Reviewing minibinder edits against HypA

The target is the hydrogenase maturation factor HypA from Gammaproteobacteria.

Target sequence: MHELSLCQNLIDQLTDLTNTHHAVAVARVEVQVGVLSGVEAQLLQSAFTLARAGTVADAAELITEVTTPRVSCRWCGAESDTPPNNLCCLACDSFDTQLIRGHELILARVELVKNEPLTL

Starting binder sequence: QTLKELLEEAKELVEENKDKDWDDIDFTVKDLDNGYLSITFEESANILLFNLMNFLYAYEDDIYEEFSEEALELVLKEIIKEFKKAIQ

Every structure and every verdict on binding here comes from computation, not from experimental measurement.

Trial 1 makes Ser38→Ala/Ser44→Asn in the binder. Ser38, on the second strand, hydrogen-bonds to target Arg109, while loop residue Ser44 has no lasting contact. The pair ranks better and becomes the baseline. Ala38 only grazes target residues 109 to 111, and Asn44 stays clear. The serine's hydrogen bond appears dispensable, but the contacts do not explain the gain.

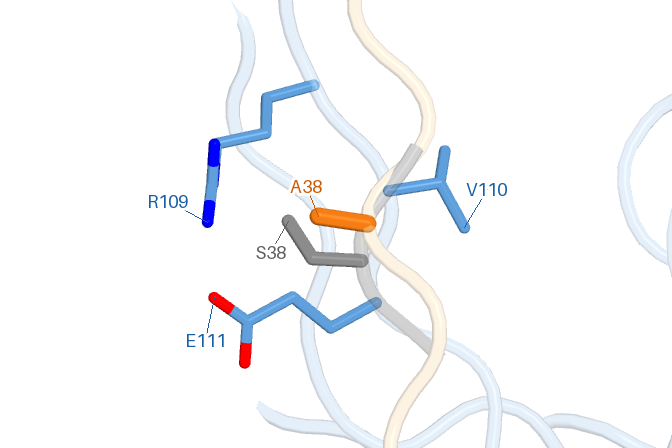
Ser38→Ala beside target Arg109, Val110 and Glu111, with the old side chain in gray, the new one in orange and target residues in blue. Throughout, dashed lines are the polar contacts of just the one model drawn; the discussion ignores those that don't recur across predictions.

Trial 2 tries Asn54→Met/Glu78→Leu. Asn54, on the second helix, bonds to the backbone of target Ser37 and touches Leu105; Glu78, on the third, bonds to target Gln98 and rests against Leu99 and His103. The variant ranks far worse. Met54 reaches target Leu6, Val39 and Leu105, and Leu78 still packs, but both hydrogen bonds disappear. Extra nonpolar contact seems a poor substitute for these polar groups.

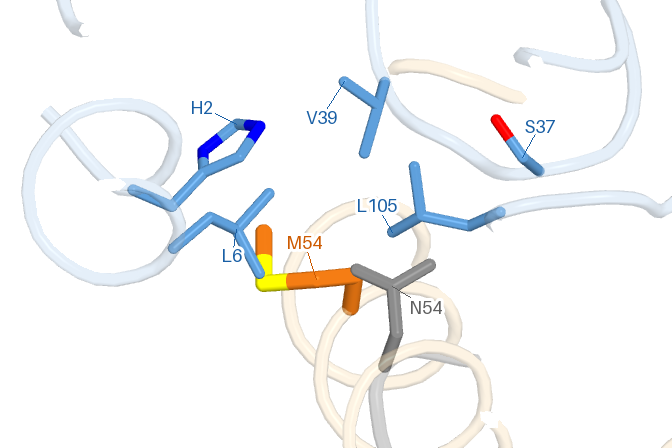
Asn54→Met among target His2, Leu6, Ser37, Val39 and Leu105.

Trial 3 makes Leu37→Ile/Phe41→Arg on the second strand. Leu37 pairs through its backbone with target Leu112 and leans on Lys114; Phe41 covers target Leu17, Leu107, Ala108 and Val110. The edits are predicted to weaken binding greatly. Ile37 keeps the same contacts, whereas Arg41 retains only Ala108. Trading an aromatic ring for a charge on this hydrophobic patch is the likely cause.

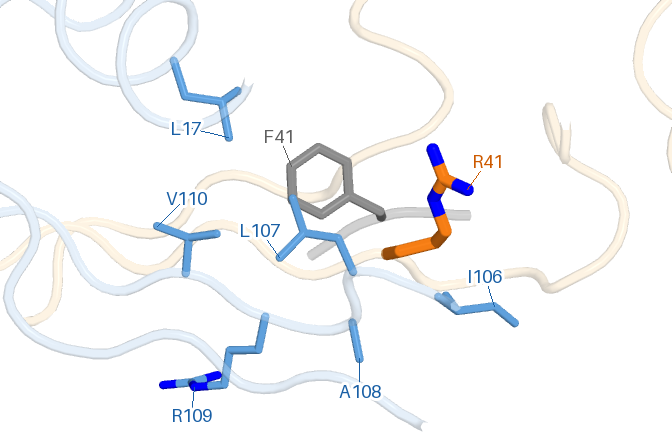
Phe41→Arg with target Leu17 and residues Ile106 to Val110.

Trial 4 combines Leu37→Glu/Asn51→Thr/Ile63→Val/Leu74→Ile. The old residues touch, respectively, target Leu112 and Lys114, Leu105, His2 and Gly38, and Leu87. The set is predicted to be harmless, and the baseline stays. Glu37 bonds to target His21 and forms a salt bridge with Lys114, Thr51 bonds to the target's Leu105 backbone, and Val63 and Ile74 preserve their packing. However, binder Asp31 and Gly35 lose their links to target Lys114, so gains and losses may cancel.

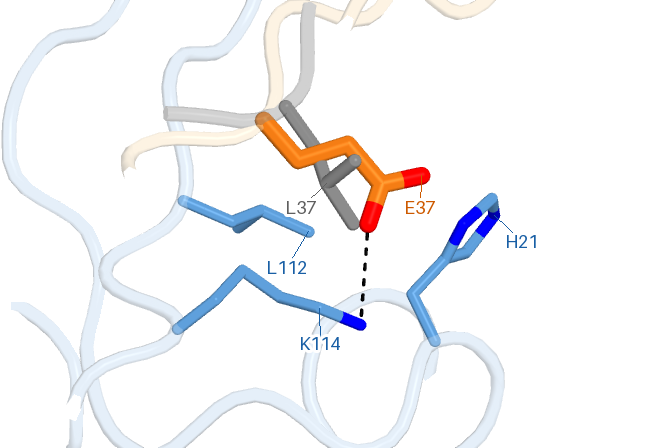
Leu37→Glu near target His21, Leu112 and Lys114.

Trial 5 tests Gly35→Gln/Val75→Trp. Loop residue Gly35 makes a backbone hydrogen bond with target Lys114, and Val75, on the third helix, sits against target Leu36 and Leu99. This design ranks far worse and yields no reliable binding arrangement. Tryptophan may overfill the valine's space, or the loop may need glycine's flexibility.

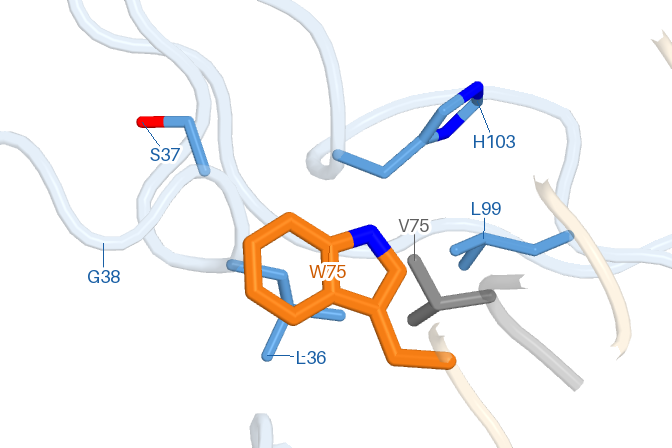
Val75→Trp with target Leu36, Ser37, Gly38, Leu99 and His103.

Trial 6 edits the second helix with Ile47→Met/Phe50→Leu. Ile47 contacts target Ile106, and Phe50 just brushes Gln13. The pair is predicted to strengthen binding and becomes the baseline. Met47 spans target Leu105, Ile106 and Leu107, while Leu50 meets target Leu6 and Asn9. These more flexible hydrophobic side chains probably fit better between the target's helix and strand, though neither is tested alone.

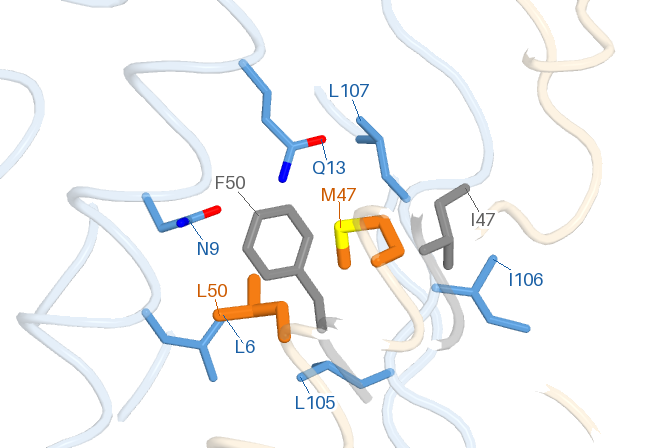
Ile47→Met/Phe50→Leu with target Leu6, Asn9, Gln13 and Leu105 to Leu107.

Trial 7 applies Ile39→Asn/Asn46→Val/Asn51→Ser/Asn54→Glu. Strand residue Ile39 lies against target Leu17, His21 and Leu112 and pairs with Val110. Asn46 grazes target Gln13, Asn51 bonds to the target's His103 backbone, and Asn54 bonds to target His2 and Ser37. The combination is predicted to be very harmful, with no dependable placement of the binder. A polar residue in the hydrophobic site of Ile39 is one suspect, and a charge at 54 is another.

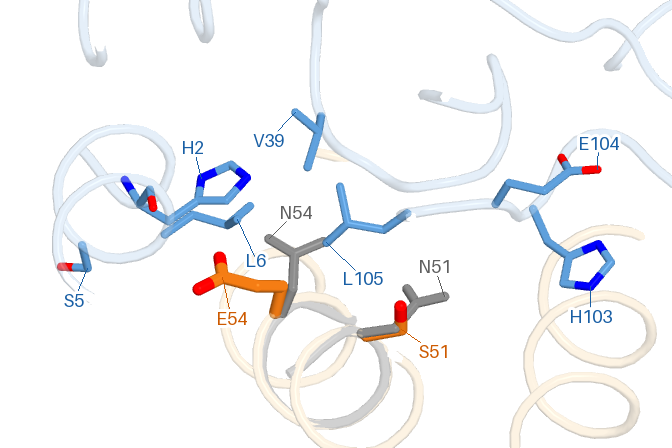
Asn54→Glu/Asn51→Ser, laid onto the earlier design's pose, near target His2, Leu6, Val39, His103 and Leu105.

Trial 8 makes Leu37→Lys/Tyr57→Asn. Leu37 contacts target Leu112 and Lys114, and Tyr57, on the second helix, leans on target His2. The ranking is essentially unchanged, so the baseline stands. Lys37 keeps the backbone pairing and adds target His21, while Asn57 hardly reaches His2. With both charges tolerated at 37, backbone pairing probably matters more there than charge.

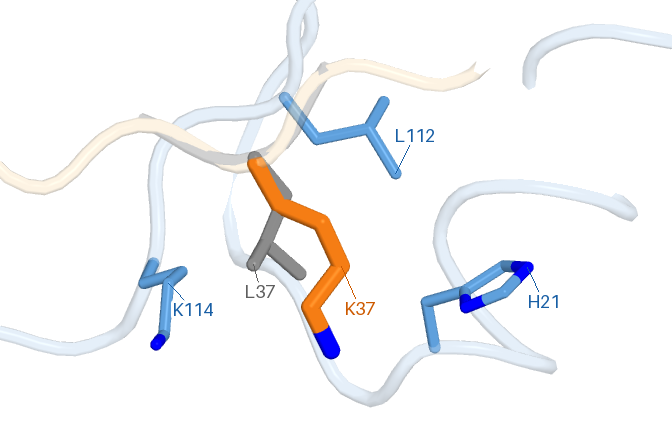
Leu37→Lys beside target His21, Leu112 and Lys114.

Trial 9 introduces Leu37→Gly/Ala71→Arg/Glu78→Gln/Lys81→Phe. Leu37 pairs with target Leu112; on the third helix, Ala71 touches target Leu87, Glu78 bonds to Gln98, and Lys81 skims Gln98. The result ranks far worse. The binder shifts, Gly37 loses the pairing, and Arg71 leaves target Leu87 for the Pro84 backbone. Gln78 keeps its hydrogen bond but lacks the charge. Glycine may loosen the strand, although the blame cannot be assigned to one edit.

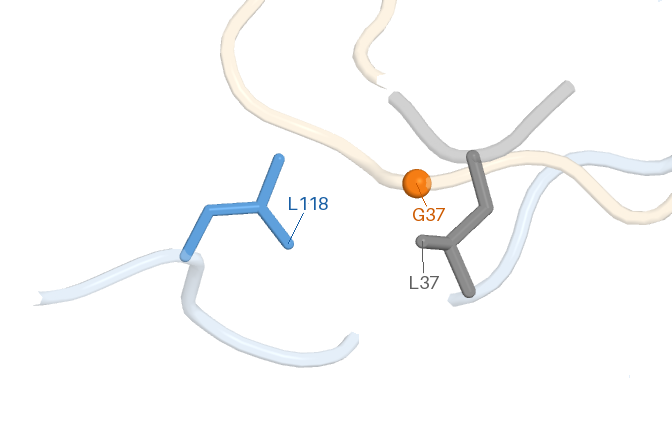
Leu37→Gly near target Leu118, with the old binder laid onto the new pose.

Trial 10 combines Thr40→Asp/Asn46→Leu/Ile63→Ala/Leu74→Ile. Strand residue Thr40 grazes target Ala108 and Arg109, and Asn46 grazes Gln13; Ile63 contacts target His2 and Gly38, and Leu74 contacts Leu87. The set is predicted to be helpful and is carried forward as the baseline. Asp40 forms a salt bridge with target Arg109, and Leu46 and Ile74 keep their predecessors' contacts. Ala63 retains only target Gly38, while binder Ala58 now meets His2 and Gly38. The charge pair and closer seating of the helix are both plausible contributors.

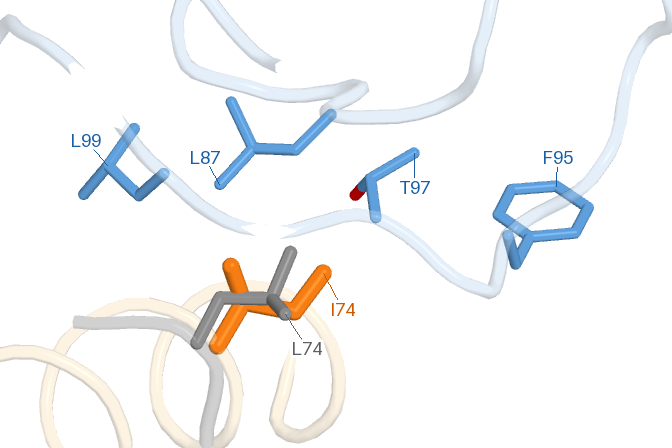
Leu74→Ile with target Leu87, Phe95, Thr97 and Leu99.

Trial 11 tests Val29→Ile/Leu37→Phe/Glu43→Asp/Lys81→Ala. Val29, on the first strand, brushes target His21, and Leu37 contacts Leu112 and Lys114. Loop residue Glu43 rests on target Ile106, and Lys81 lies near the like-charged target Arg74. Predicted binding weakens sharply. Phe37 adds target His21 and Ala23, Ile29 changes little, and Ala81 removes the charge clash. Yet Asp43 and binder Met47 both slip off target Ile106, and binder Asp31 loses its packing against Lys114. The bulky ring or the shorter acid may disturb the fit.

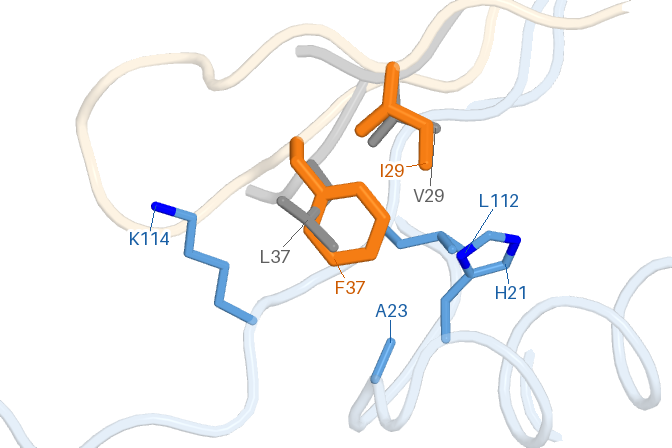
Leu37→Phe/Val29→Ile near target His21, Ala23, Leu112 and Lys114.

Trial 12 makes Ala38→Gln/Leu50→Asn/Asn51→Thr/Tyr57→Gln. Ala38 skims target residues 109 to 111, Leu50 touches target Asn9, Asn51 engages His103 and Leu105, and Tyr57 touches His2. The variant ranks level with the baseline, which is kept. Gln38 gains target Arg109 and Gln57 holds His2, while Asn50 draws back and Thr51 keeps only Leu105. These positions appear fairly forgiving.

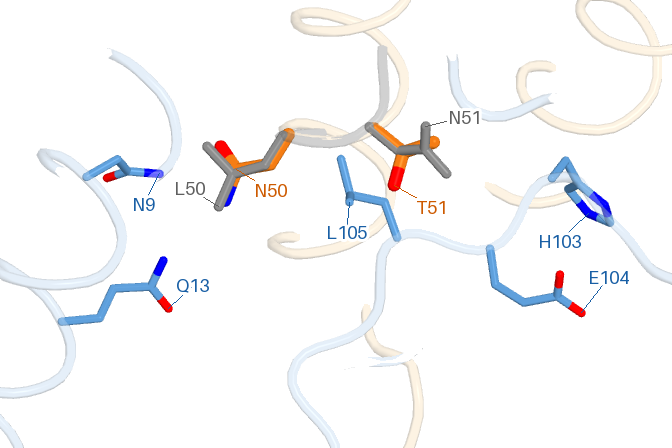
Asn51→Thr/Leu50→Asn with target Asn9, Gln13, His103, Glu104 and Leu105.

Trial 13 tries Ala38→Glu/Glu78→Lys. Ala38 has only glancing contacts around target Arg109, whereas Glu78 bonds to target Gln98 and lies against Leu99 and His103. The pair is predicted to be strongly harmful. Glu38 bridges to target Arg109 but approaches the like-charged Glu111, and Lys78 swaps Gln98 for the target's Leu99 backbone. Leucine, glutamine and lysine at 78 all accompany large losses, suggesting a preference for the acid, though other edits are always present.

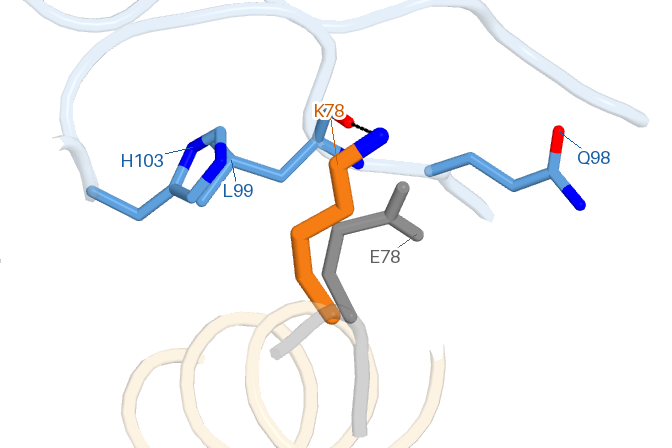
Glu78→Lys beside target Gln98, Leu99 and His103.

Trial 14 makes Phe27→Trp/Ala38→Pro. Loop residue Phe27 rests on target His21, and Ala38 lies within the strand that pairs with the target. The design ranks far worse. The binder moves: Trp27 lands on target Gln13, Asp16 and Leu17, and binder Leu37 now pairs with target Val110. Binder Asp31 and Gly35 release target Lys114. Proline lacks a backbone NH and suits strands poorly, which probably contributes to this slip in register.

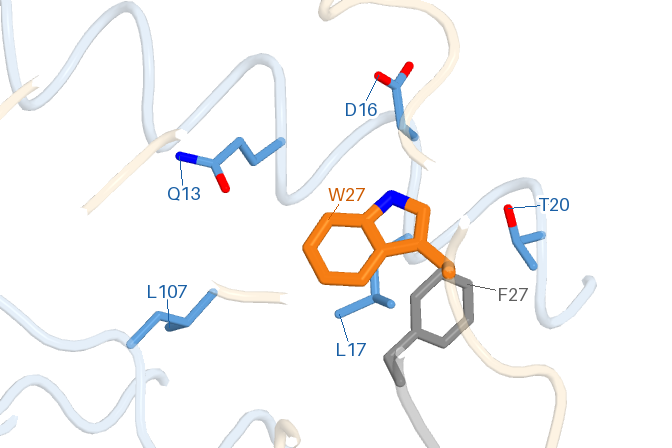
Phe27→Trp near target Gln13, Asp16, Leu17, Thr20 and Leu107, with the old binder laid onto the new pose.

Trial 15 tests Ala38→Gln/Asn54→Gln. Ala38 grazes target Arg109 and its neighbors; Asn54 touches target Leu6 and Leu105 and bonds to the Ser37 backbone. The edits are predicted to be harmless, without displacing the baseline. Gln38 lies against target Arg109, and Gln54 bonds to the target's His2 backbone while touching Leu6 and Val39. A neutral amide at 54 seems to suffice even with a different partner.

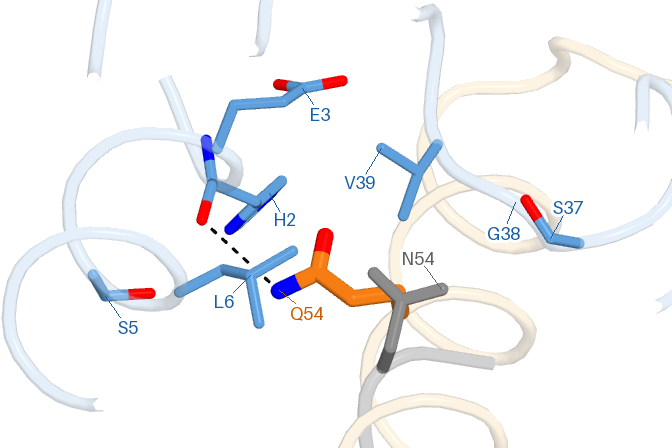
Asn54→Gln among target His2, Leu6, Ser37, Gly38 and Val39.

Trial 16 applies Leu37→Asn/Ala38→Met/Asn54→Ser/Tyr64→Arg. Leu37 and Ala38 adjoin the target strand, and Asn54 bonds to target Ser37. Loop residue Tyr64 both touches and hydrogen-bonds to the target's Leu36, Ser37 and Gly38 backbone. The set is predicted to weaken binding substantially. Asn37 keeps its pairing and Met38 gains target Arg109, but Ser54 scarcely reaches the target and Arg64 makes no lasting contact. Releasing the target loop at two points is the likely cost.

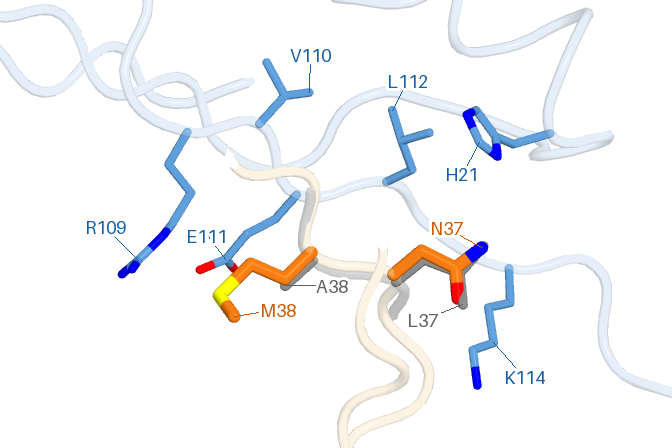
Leu37→Asn/Ala38→Met with target His21, Arg109 to Leu112, and Lys114.

Trial 17 makes Tyr57→Leu/Ala58→Ile on the second helix. Both old residues touch target His2, and Ala58 also meets Gly38. The pair ranks far below the baseline. The new residues keep those contacts, but binder Asp61 loses its bond to target His2 and binder Ala63 leaves Gly38. Since 57 tolerates asparagine and glutamine, crowding by the branched Ile58 is the likelier explanation.

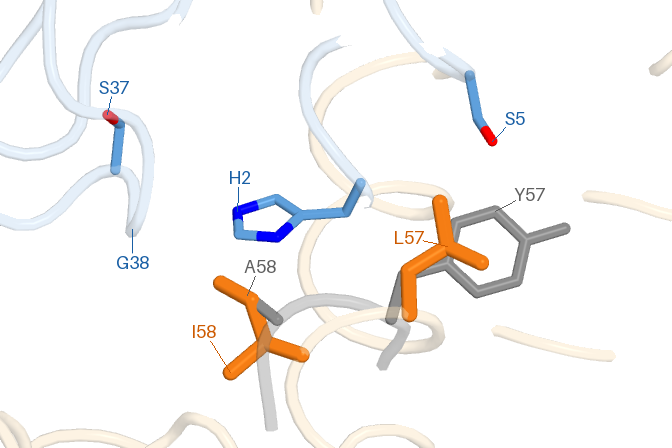
Ala58→Ile/Tyr57→Leu near target His2, Ser5, Ser37 and Gly38.

Trial 18 tries Tyr64→Glu/Val75→Thr. Tyr64 grips target Leu36 to Gly38, and Val75 contacts target Leu36 and Leu99. The change is predicted to be severely harmful. Thr75 retains both contacts, albeit with a hydroxyl in hydrophobic surroundings, while Glu64 disengages. As with arginine at 64, losing the tyrosine's packing and hydrogen bonds probably accounts for much of the drop.

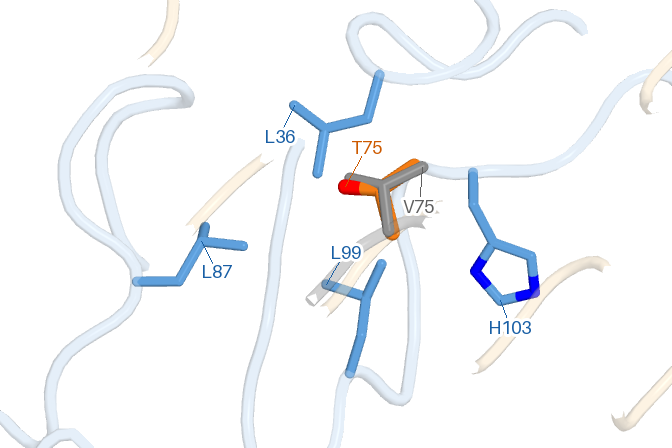
Val75→Thr with target Leu36, Leu87, Leu99 and His103.

Trial 19 makes Phe27→Trp/Leu46→Glu. Phe27 touches target His21, and Leu46 brushes target Gln13. The variant ranks worse and is not kept. Trp27 adds target Leu17, Glu46 makes no lasting contact, and binder Asn54 loses target Leu6. These modest changes do not clearly explain the decline.

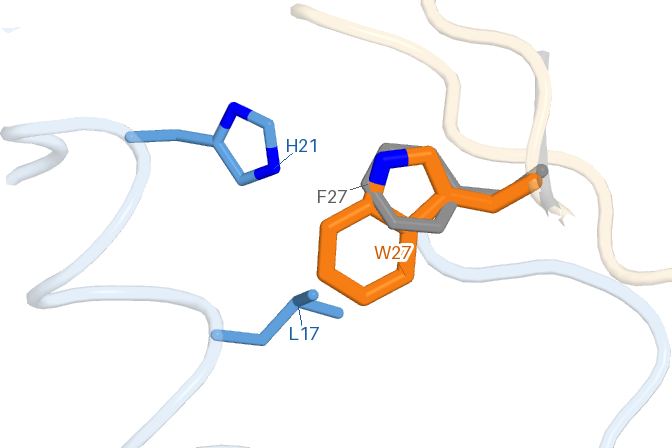
Phe27→Trp beside target Leu17 and His21.

The best design overall is the trial 10 baseline, which ranks far better than the start and has a confidently predicted interface. It carries Ser38→Ala/Thr40→Asp/Ser44→Asn/Asn46→Leu/Ile47→Met/Phe50→Leu/Ile63→Ala/Leu74→Ile.

Final binder sequence: QTLKELLEEAKELVEENKDKDWDDIDFTVKDLDNGYLAIDFEENALMLLLNLMNFLYAYEDDAYEEFSEEALEIVLKEIIKEFKKAIQ

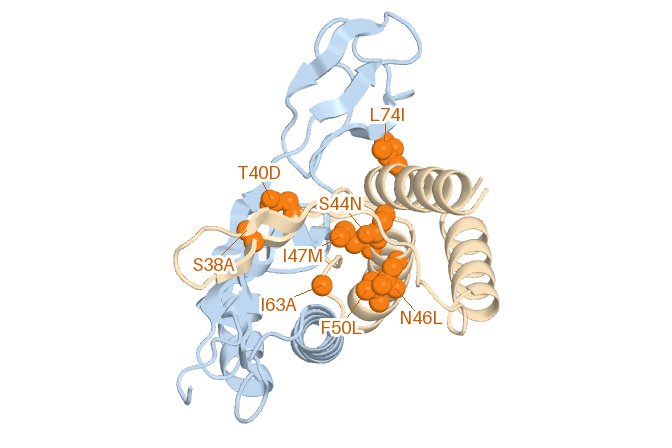
The whole final complex, with the target in pale blue, the binder in pale orange and side chains that differ from the start as orange spheres.

The predictions favor a binder strand paired with target Ala108, Val110 and Leu112, with hydrophobic Ile39 and Phe41 covering the adjoining patch and an acid at binder position 40 facing target Arg109. On the binder's second helix, they favor a flexible hydrophobic residue at 47 against target Ile106 and Leu107, a neutral amide at 54 and a small residue at 58. Binder Tyr64 holds the target loop from Leu36 to Gly38, compact hydrophobic residues at binder positions 71, 74 and 75 meet target Leu87, Leu36 and Leu99, and binder Glu78 engages target Gln98 and His103. Binder positions 37, 38, 50, 51 and 57 accept some polar substitutions.

Because edits come in groups, these preferences remain inferences. The predictions argue against glycine or proline in the binder's pairing strand, polar or charged residues at 39 and 41, extra bulk at 27, 58 or 75, and replacing Tyr64 or Glu78.